The surface we looked at was mostly loops, offering a phenylalanine, a methionine, several histidines and a terminal cysteine, with acidic side chains and a lysine-bearing helix alongside. It belonged to a Bradyrhizobium dinitrogenase iron-molybdenum cofactor biosynthesis domain-containing protein, and a 91-residue helical minibinder covered it. Every structure and binding outcome here was predicted by computer, and none was measured.

The target: MKIDSTTFGTITIDGKTYEHDVVVRLSGEIVKRKKKLSKKLHGTSHVLSEDEARFLFERGCDQVVIGSGQMGNVHLSPEAEAYFERKGCEVLLKPTPEAIQMFNRSRARRIGLFHVTC

The starting binder: SSRDRARRFWRGEAYRRMIEQMAELLLKWLKNNGADKLARMLERKVRESGKPSREAHARIVEELIEEAAKGDDERSKKIERALKNFLDDLQ

Backbone model:
């Protein structure tokens, strides 16, 4: 699978364009981001909650690649960061245009979270 | 605790700056996508509001959505969807 490109509000994966934030599962399945898990706890989807980190994590994951938006505004709460550390899952956090390239180059068992707007 | 209080303070100020940066990116996007009327509308309403809160920005974007919805062509629909995504980011 390949993440082809991103623009403001979009991400294109294997030739299909999504107009919302996405999660790329270990299997390659594309699902919609569950922003509510962070909004409920922190009042914004730009601070990733522990609950959202639990939703993202899959057993056997070595790496989570996070596209933090076109301006790089998404970051992890301390609780989410601690969660991934406890699971032995490396976090790679970059603005989404950069993050898609990291995801494509990675040979790890990785999941992806891509915020496509600001 | 003092750490929790400091975190809340930074979140409030940093969060406000983030909201302002988001509005600047939306403005640039609107101009790049041929939505100059909406871009001017956004600039004017933000200026009239001074330093608008997150909620005031959301209300401004809702007005832009209403204006975009007056068109029924594919460009207008694309712009409307992008504005709705931006509004979701604000909330």
């Amino acid at each position: 699978m390949k993440i082809d490109s991103t623009t403001f509000g979009t991400i294109t994966i294997d030739g299909k364009t999504y107009e919302h934030d996405v999660v790329v599962r270990l299997s390659g399945e594309i699902v919609k981001r569950k922003k509510k898990l962070s909004k409920k706890l922190h009042g914004t989807s730009h601070v990733l909650s522990e609950d959202e980190a639990r939703f993202l994590f899959e057993r056997g994951c070595d790496q989570v690649v996070i596209g933090s938006g076109q301006m790089g505004n998404v970051h992890l709460s301390p609780e989410a960061e601690a969660y991934f550390e406890r699971k032995g899952c490396e976090v790679l956090l970059k603005p989404t245009p950069e993050a898609i390239q990291m995801f494509n180059r990675s040979r790890a068992r990785r999941i992806g979270l891509f915020h496509v707007t600001c | 605790s003092s750490r929790d209080r400091a975190r809340r303070f930074w979140r409030g100020e940093a969060y406000r700056r983030m909201i302002e940066q988001m509005a600047e990116l939306l403005l640039k996007w609107l101009k790049n996508n041929g939505a100059d009327k909406l871009a001017r509308m956004l600039e004017r309403k933000v200026r009239e509001s001074g330093k608008p809160s997150r909620e005031a920005h959301a209300r401004i974007v809702e007005e832009l959505i209403e204006e975009a919805a007056k068109g029924d062509d594919e460009r207008s629909k694309k712009i409307e969807r992008a504005l709705k995504n931006f509004l979701d980011d604000l909330q």

Each step made mutations in the binder, always on the running best.

We began with variant p.Met22Ile/p.Gln91Glu, which behaved in the model as a compromised binder. Met22, in the first helix, had rested against the target's His46 and Cys118, while the terminal Gln91 only grazed the target's Lys39 and Gly43. No reliable pose emerged, but branched isoleucine may have fitted less well than flexible methionine.

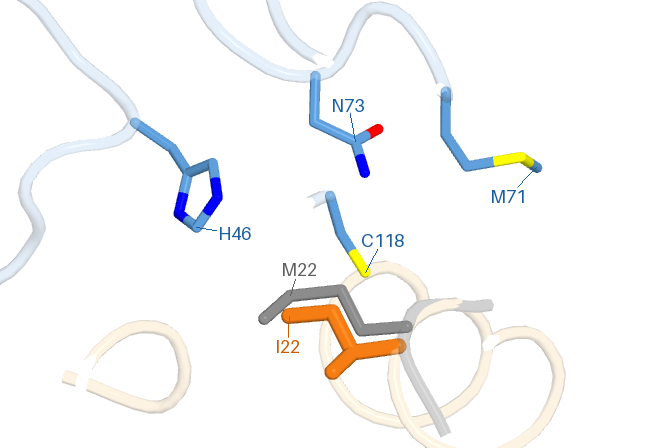
The binder's p.Met22Ile near His46 and Cys118, with the old side chain gray, the new one orange and target residues blue. In every panel, a dashed line is a polar contact in that particular model; a bond that most other predictions lack is treated as absent in the text.

Assessed next, p.Tyr15Arg/p.Asn85Asp was predicted to bind less strongly than the running best. Tyr15 had leaned on the target's Thr44, and Asn85, in the fourth helix, had hydrogen-bonded to the backbone of its Glu19. The new arrangement was uncertain, though aspartate could have been repelled by that glutamate.

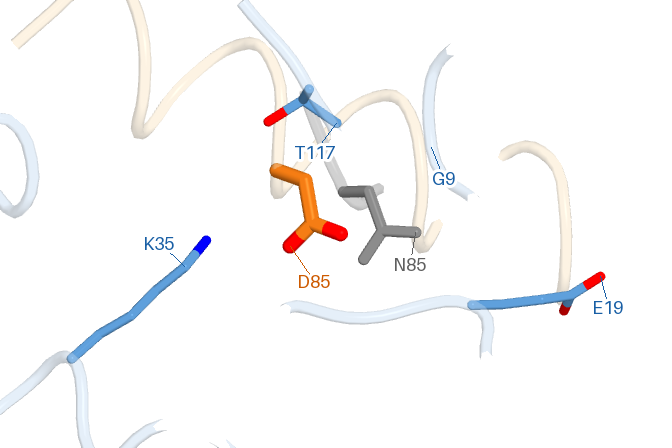
The p.Asn85Asp site with the target's Gly9, Glu19, Lys35 and Thr117.

Carrying p.Met18Gln/p.Asp88Gly, the binder was expected to bind worse, and could not be placed dependably. Met18 had lain against the target's His46 and Asn73, and Asp88 had formed salt bridges to its Lys35 and Lys39. Glycine offered no charge and may also have loosened the helix.

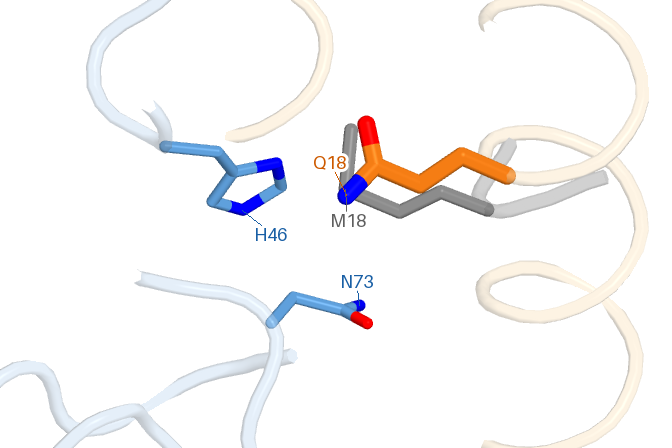
The p.Met18Gln site with the target's His46 and Asn73.

Assuming the binder acquired p.Met22Glu/p.Leu25Ile, the complex was predicted to be less stable, with its geometry unresolved. Leu25 had nestled against the target's Phe8, Met71 and Cys118. Reshaping it while putting a charge at neighbouring position 22 plausibly disturbed this greasy patch.

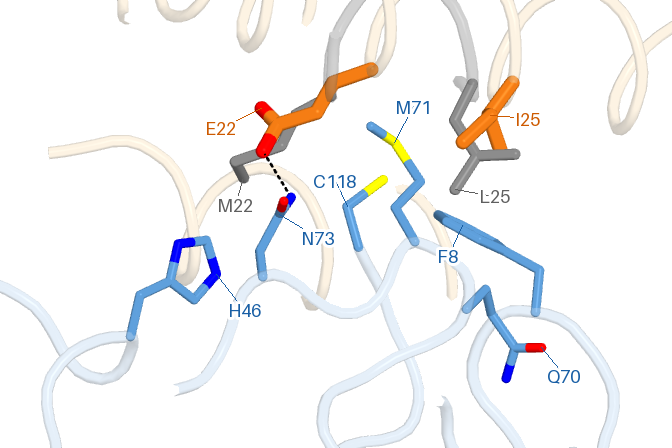
The p.Met22Glu/p.Leu25Ile sites with the target's Phe8, His46, Met71 and Cys118.

We then flagged p.Arg3Asn/p.Leu25Phe as probably tighter than the running best, by prediction. Phe25 kept leucine's partners and also reached the target's Gln70, although the binder's Gln21 slipped off the target's Met71. Position 3 made no lasting contact either way, so the larger ring seemed the likelier cause. Both mutations were carried forward.

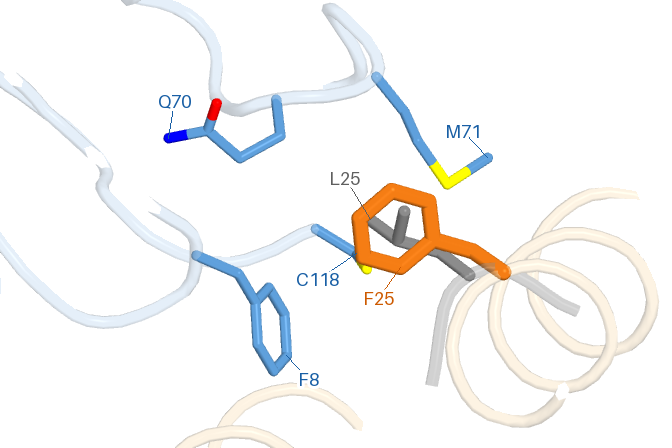
The p.Leu25Phe site with the target's Phe8, Gln70, Met71 and Cys118.

From what the model said, p.Arg81His/p.Asp89Asn likely diminished binding sharply, leaving no trustworthy pose. In the fourth helix, Arg81 had paired with the target's Glu19, while Asp89 had paired with its Lys35 and hydrogen-bonded to its Thr117 and Cys118 backbone. Largely neutral replacements would have surrendered both salt bridges.

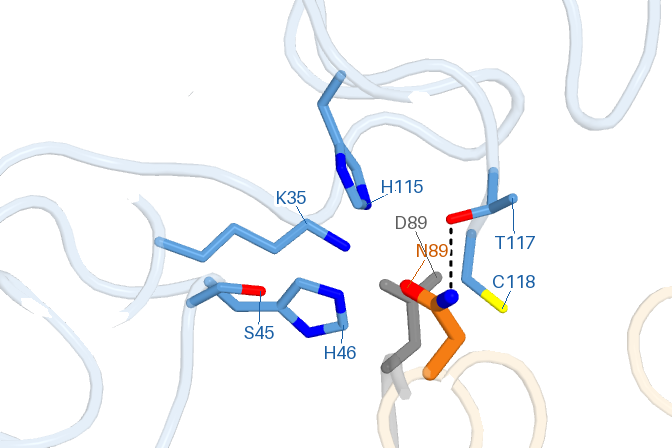
The p.Asp89Asn site with the target's Lys35, Thr117 and Cys118.

Variant p.Ser2Arg/p.Met22Arg behaved as a severely compromised binder in the prediction, again without a settled pose. Ser2 had had no regular partner, which pointed suspicion at the long, charged side chain replacing methionine beside the target's His46 and Cys118.

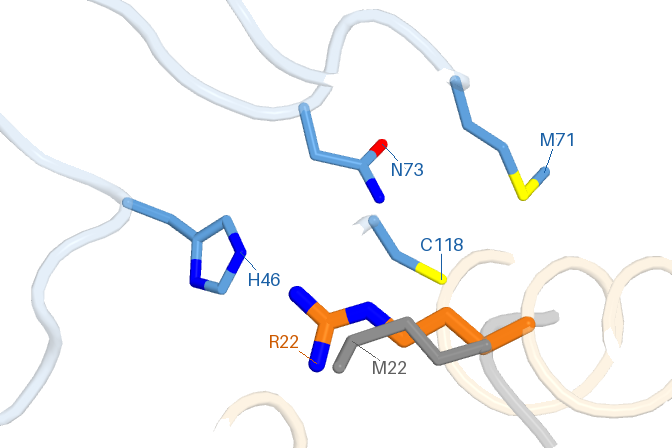
The p.Met22Arg site with the target's His46 and Cys118.

The p.Tyr15Lys/p.Met18Thr variant was computed to bind far less strongly than the running best. Lys15 gave up tyrosine's contact with the target's Thr44, and the shorter Thr18 kept the target's Asn73 but no longer reached its His46. The first helix apparently missed that packing.

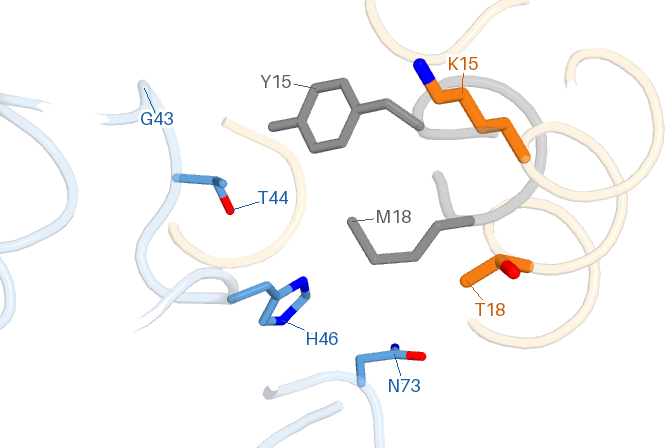
The p.Tyr15Lys/p.Met18Thr sites with the target's Thr44, His46 and Asn73.

Carrying p.Arg11Trp/p.Asn85Gln, the binder was predicted to bind far better, and this became the running best. By then, Asn85 had been only brushing the target. Glutamine, a methylene longer, hydrogen-bonded to the backbone of the target's Gly9 and Glu19 and packed against its Gly9 and Thr117. In the first helix, position 11 traded a glancing contact with the target's Gly43 for one with its His75. Glutamine's reach was the more visible explanation, though the mutations were not separated.

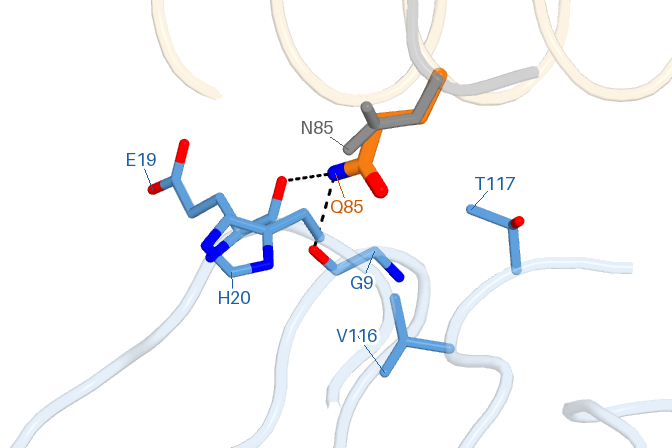
The p.Asn85Gln site with the target's Gly9, Glu19 and Thr117.

Had the binder acquired p.Tyr15Phe/p.Gln21Tyr, the modelled complex would have been less stable. Phe15 let go of the target's Thr44, while Tyr21 touched its Met71, as glutamine had again been doing. The binder shifted, pulling its Met22 off the target's His46 and Cys118, and its Asp89 off the Cys118 backbone. Either the missing hydroxyl or the added bulk could have moved it.

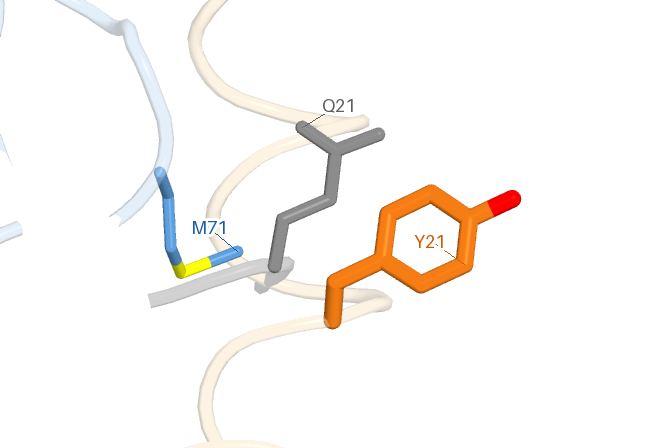
The p.Gln21Tyr site with the target's Met71.

We flagged p.Met18Tyr/p.Arg81Gln as probably much looser in the model, which found no convincing placement. A rigid ring may have crowded methionine's space by the target's His46 and Asn73, and glutamine could not reproduce arginine's salt bridge to its Glu19.

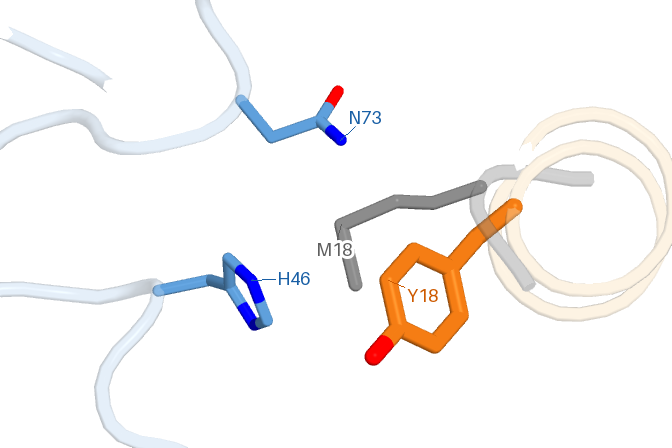
The p.Met18Tyr variant laid onto the earlier design's pose, with the target's His46 and Asn73.

According to the model, p.Leu26Lys/p.Phe86Leu likely diminished binding greatly. Leu26 and Phe86 had both met the target's Phe8, from the first and fourth helices, and neither replacement did, although Leu86 retained the target's Cys118. The binder's Arg54 gained a hydrogen bond to the target's Gly43 backbone, while Asp89 lost its bond to the target's Cys118. Uncovering Phe8 was a plausible cost.

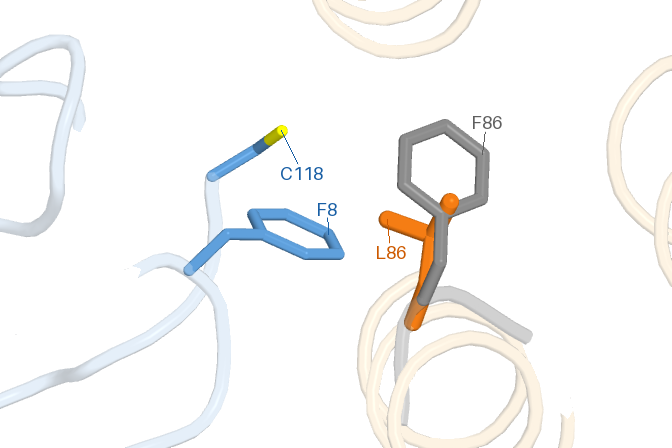
The p.Phe86Leu site with the target's Phe8 and Cys118.

Variant p.Leu26Ser/p.Gln85Lys behaved as a badly compromised binder in the calculation. Small, polar Ser26 lost the target's Phe8. Lys85 touched that ring, kept the bond to the target's Gly9 and formed a salt bridge with its Glu19, but the binder's Arg81 lost its own. The ion pair seemed merely to have changed hands.

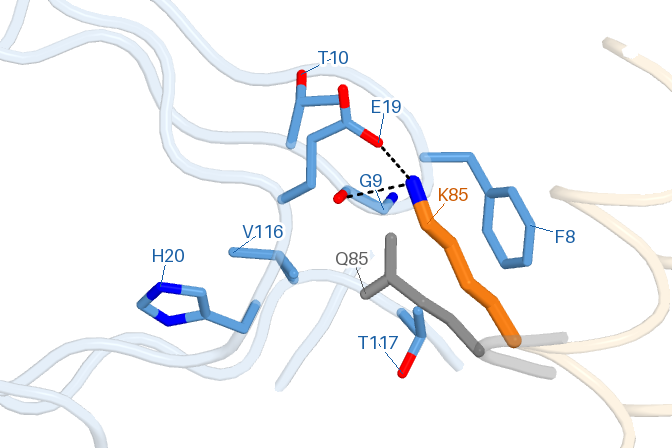
The p.Gln85Lys site with the target's Phe8, Gly9, Glu19 and Thr117.

For p.Trp29Tyr/p.Gln85Asn, predicted binding was far weaker than for the running best. Tyr29, in the first helix, still met the target's Phe8, with a smaller ring. Asn85 kept only the target's Thr117 and lost the backbone hydrogen bonds, supporting the idea that glutamine's length mattered.

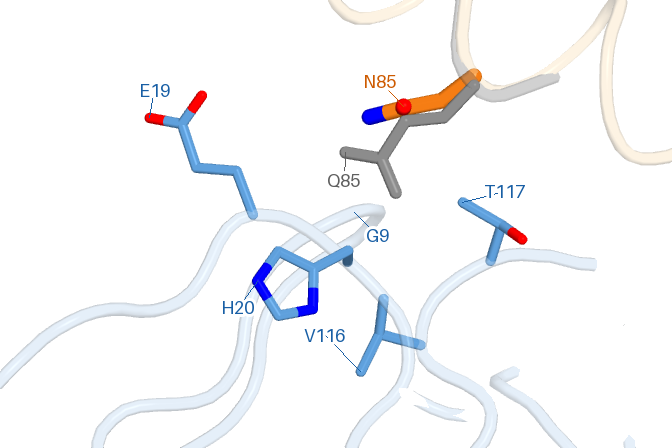
The p.Gln85Asn site with the target's Gly9, Glu19 and Thr117.

Carrying p.Arg81Lys/p.Phe86Trp, the binder was expected to bind much worse. Yet Lys81 still paired with the target's Glu19, and Trp86 still lay against its Phe8 and Cys118. The contacts did not explain the drop.

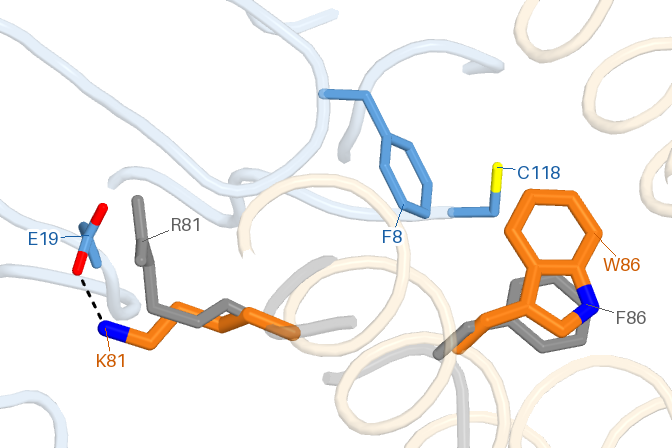
The p.Arg81Lys/p.Phe86Trp sites with the target's Phe8, Glu19 and Cys118.

Assuming the binder acquired p.Phe86His/p.Gln91Arg, the complex was predicted to be more stable. His86 preserved the packing against the target's Phe8 and Cys118, and Arg91 made a backbone hydrogen bond with the target's Lys39, which glutamine had merely skimmed. The binder's Arg54 bonded to the target's Gly43 backbone. Asp89 exchanged its bond to the target's Cys118 for one with Thr44, while approaching the like-charged Asp21 there. Neither mutation could be credited alone, and both were kept.

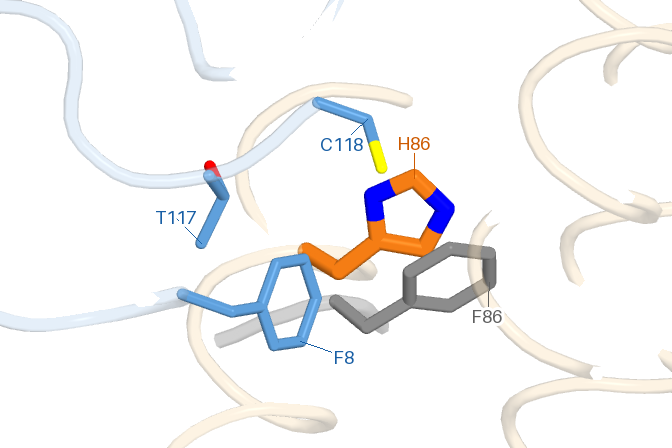
The p.Phe86His site with the target's Phe8, Thr117 and Cys118.

That left p.Arg3Asn/p.Arg11Trp/p.Leu25Phe/p.Asn85Gln/p.Phe86His/p.Gln91Arg as the overall best, with a confidently modelled interface and predicted binding far better than at the start.

The final binder: SSNDRARRFWWGEAYRRMIEQMAEFLLKWLKNNGADKLARMLERKVRESGKPSREAHARIVEELIEEAAKGDDERSKKIERALKQHLDDLR

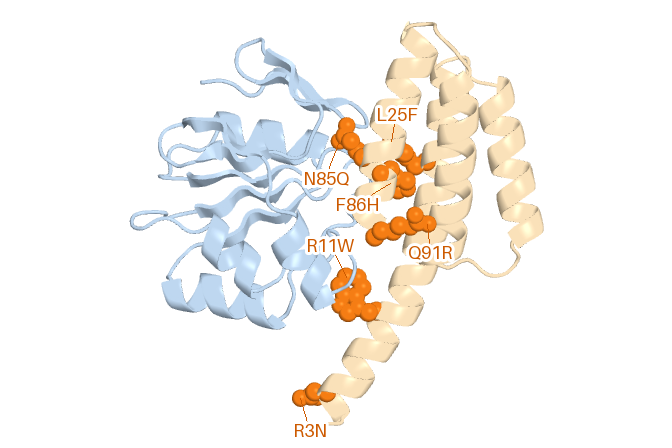
The whole final complex, with the target pale blue, the binder pale orange and side chains that differ from the start as orange spheres.

So what did this target want? With mutations always paired, the lessons remained inferences. The predictions favored covering the target's Phe8, Met71 and Cys118 with the binder's Phe25, supported by Leu26, Trp29 and a single aromatic ring at 86. They favored flexible methionines at binder positions 18 and 22, and accommodated Trp11, which finally rested on the target's Val47 and His75.

Around that core, they favored Gln85 reaching the target's backbone, Arg81 facing its Glu19, aspartates at 88 and 89 facing its lysines, and Arg91 beside its Lys39. The things to avoid were charged or small polar side chains at binder positions 22 and 26, replacing Tyr15 or Met18, shortening Gln85, and neutralizing those salt bridges.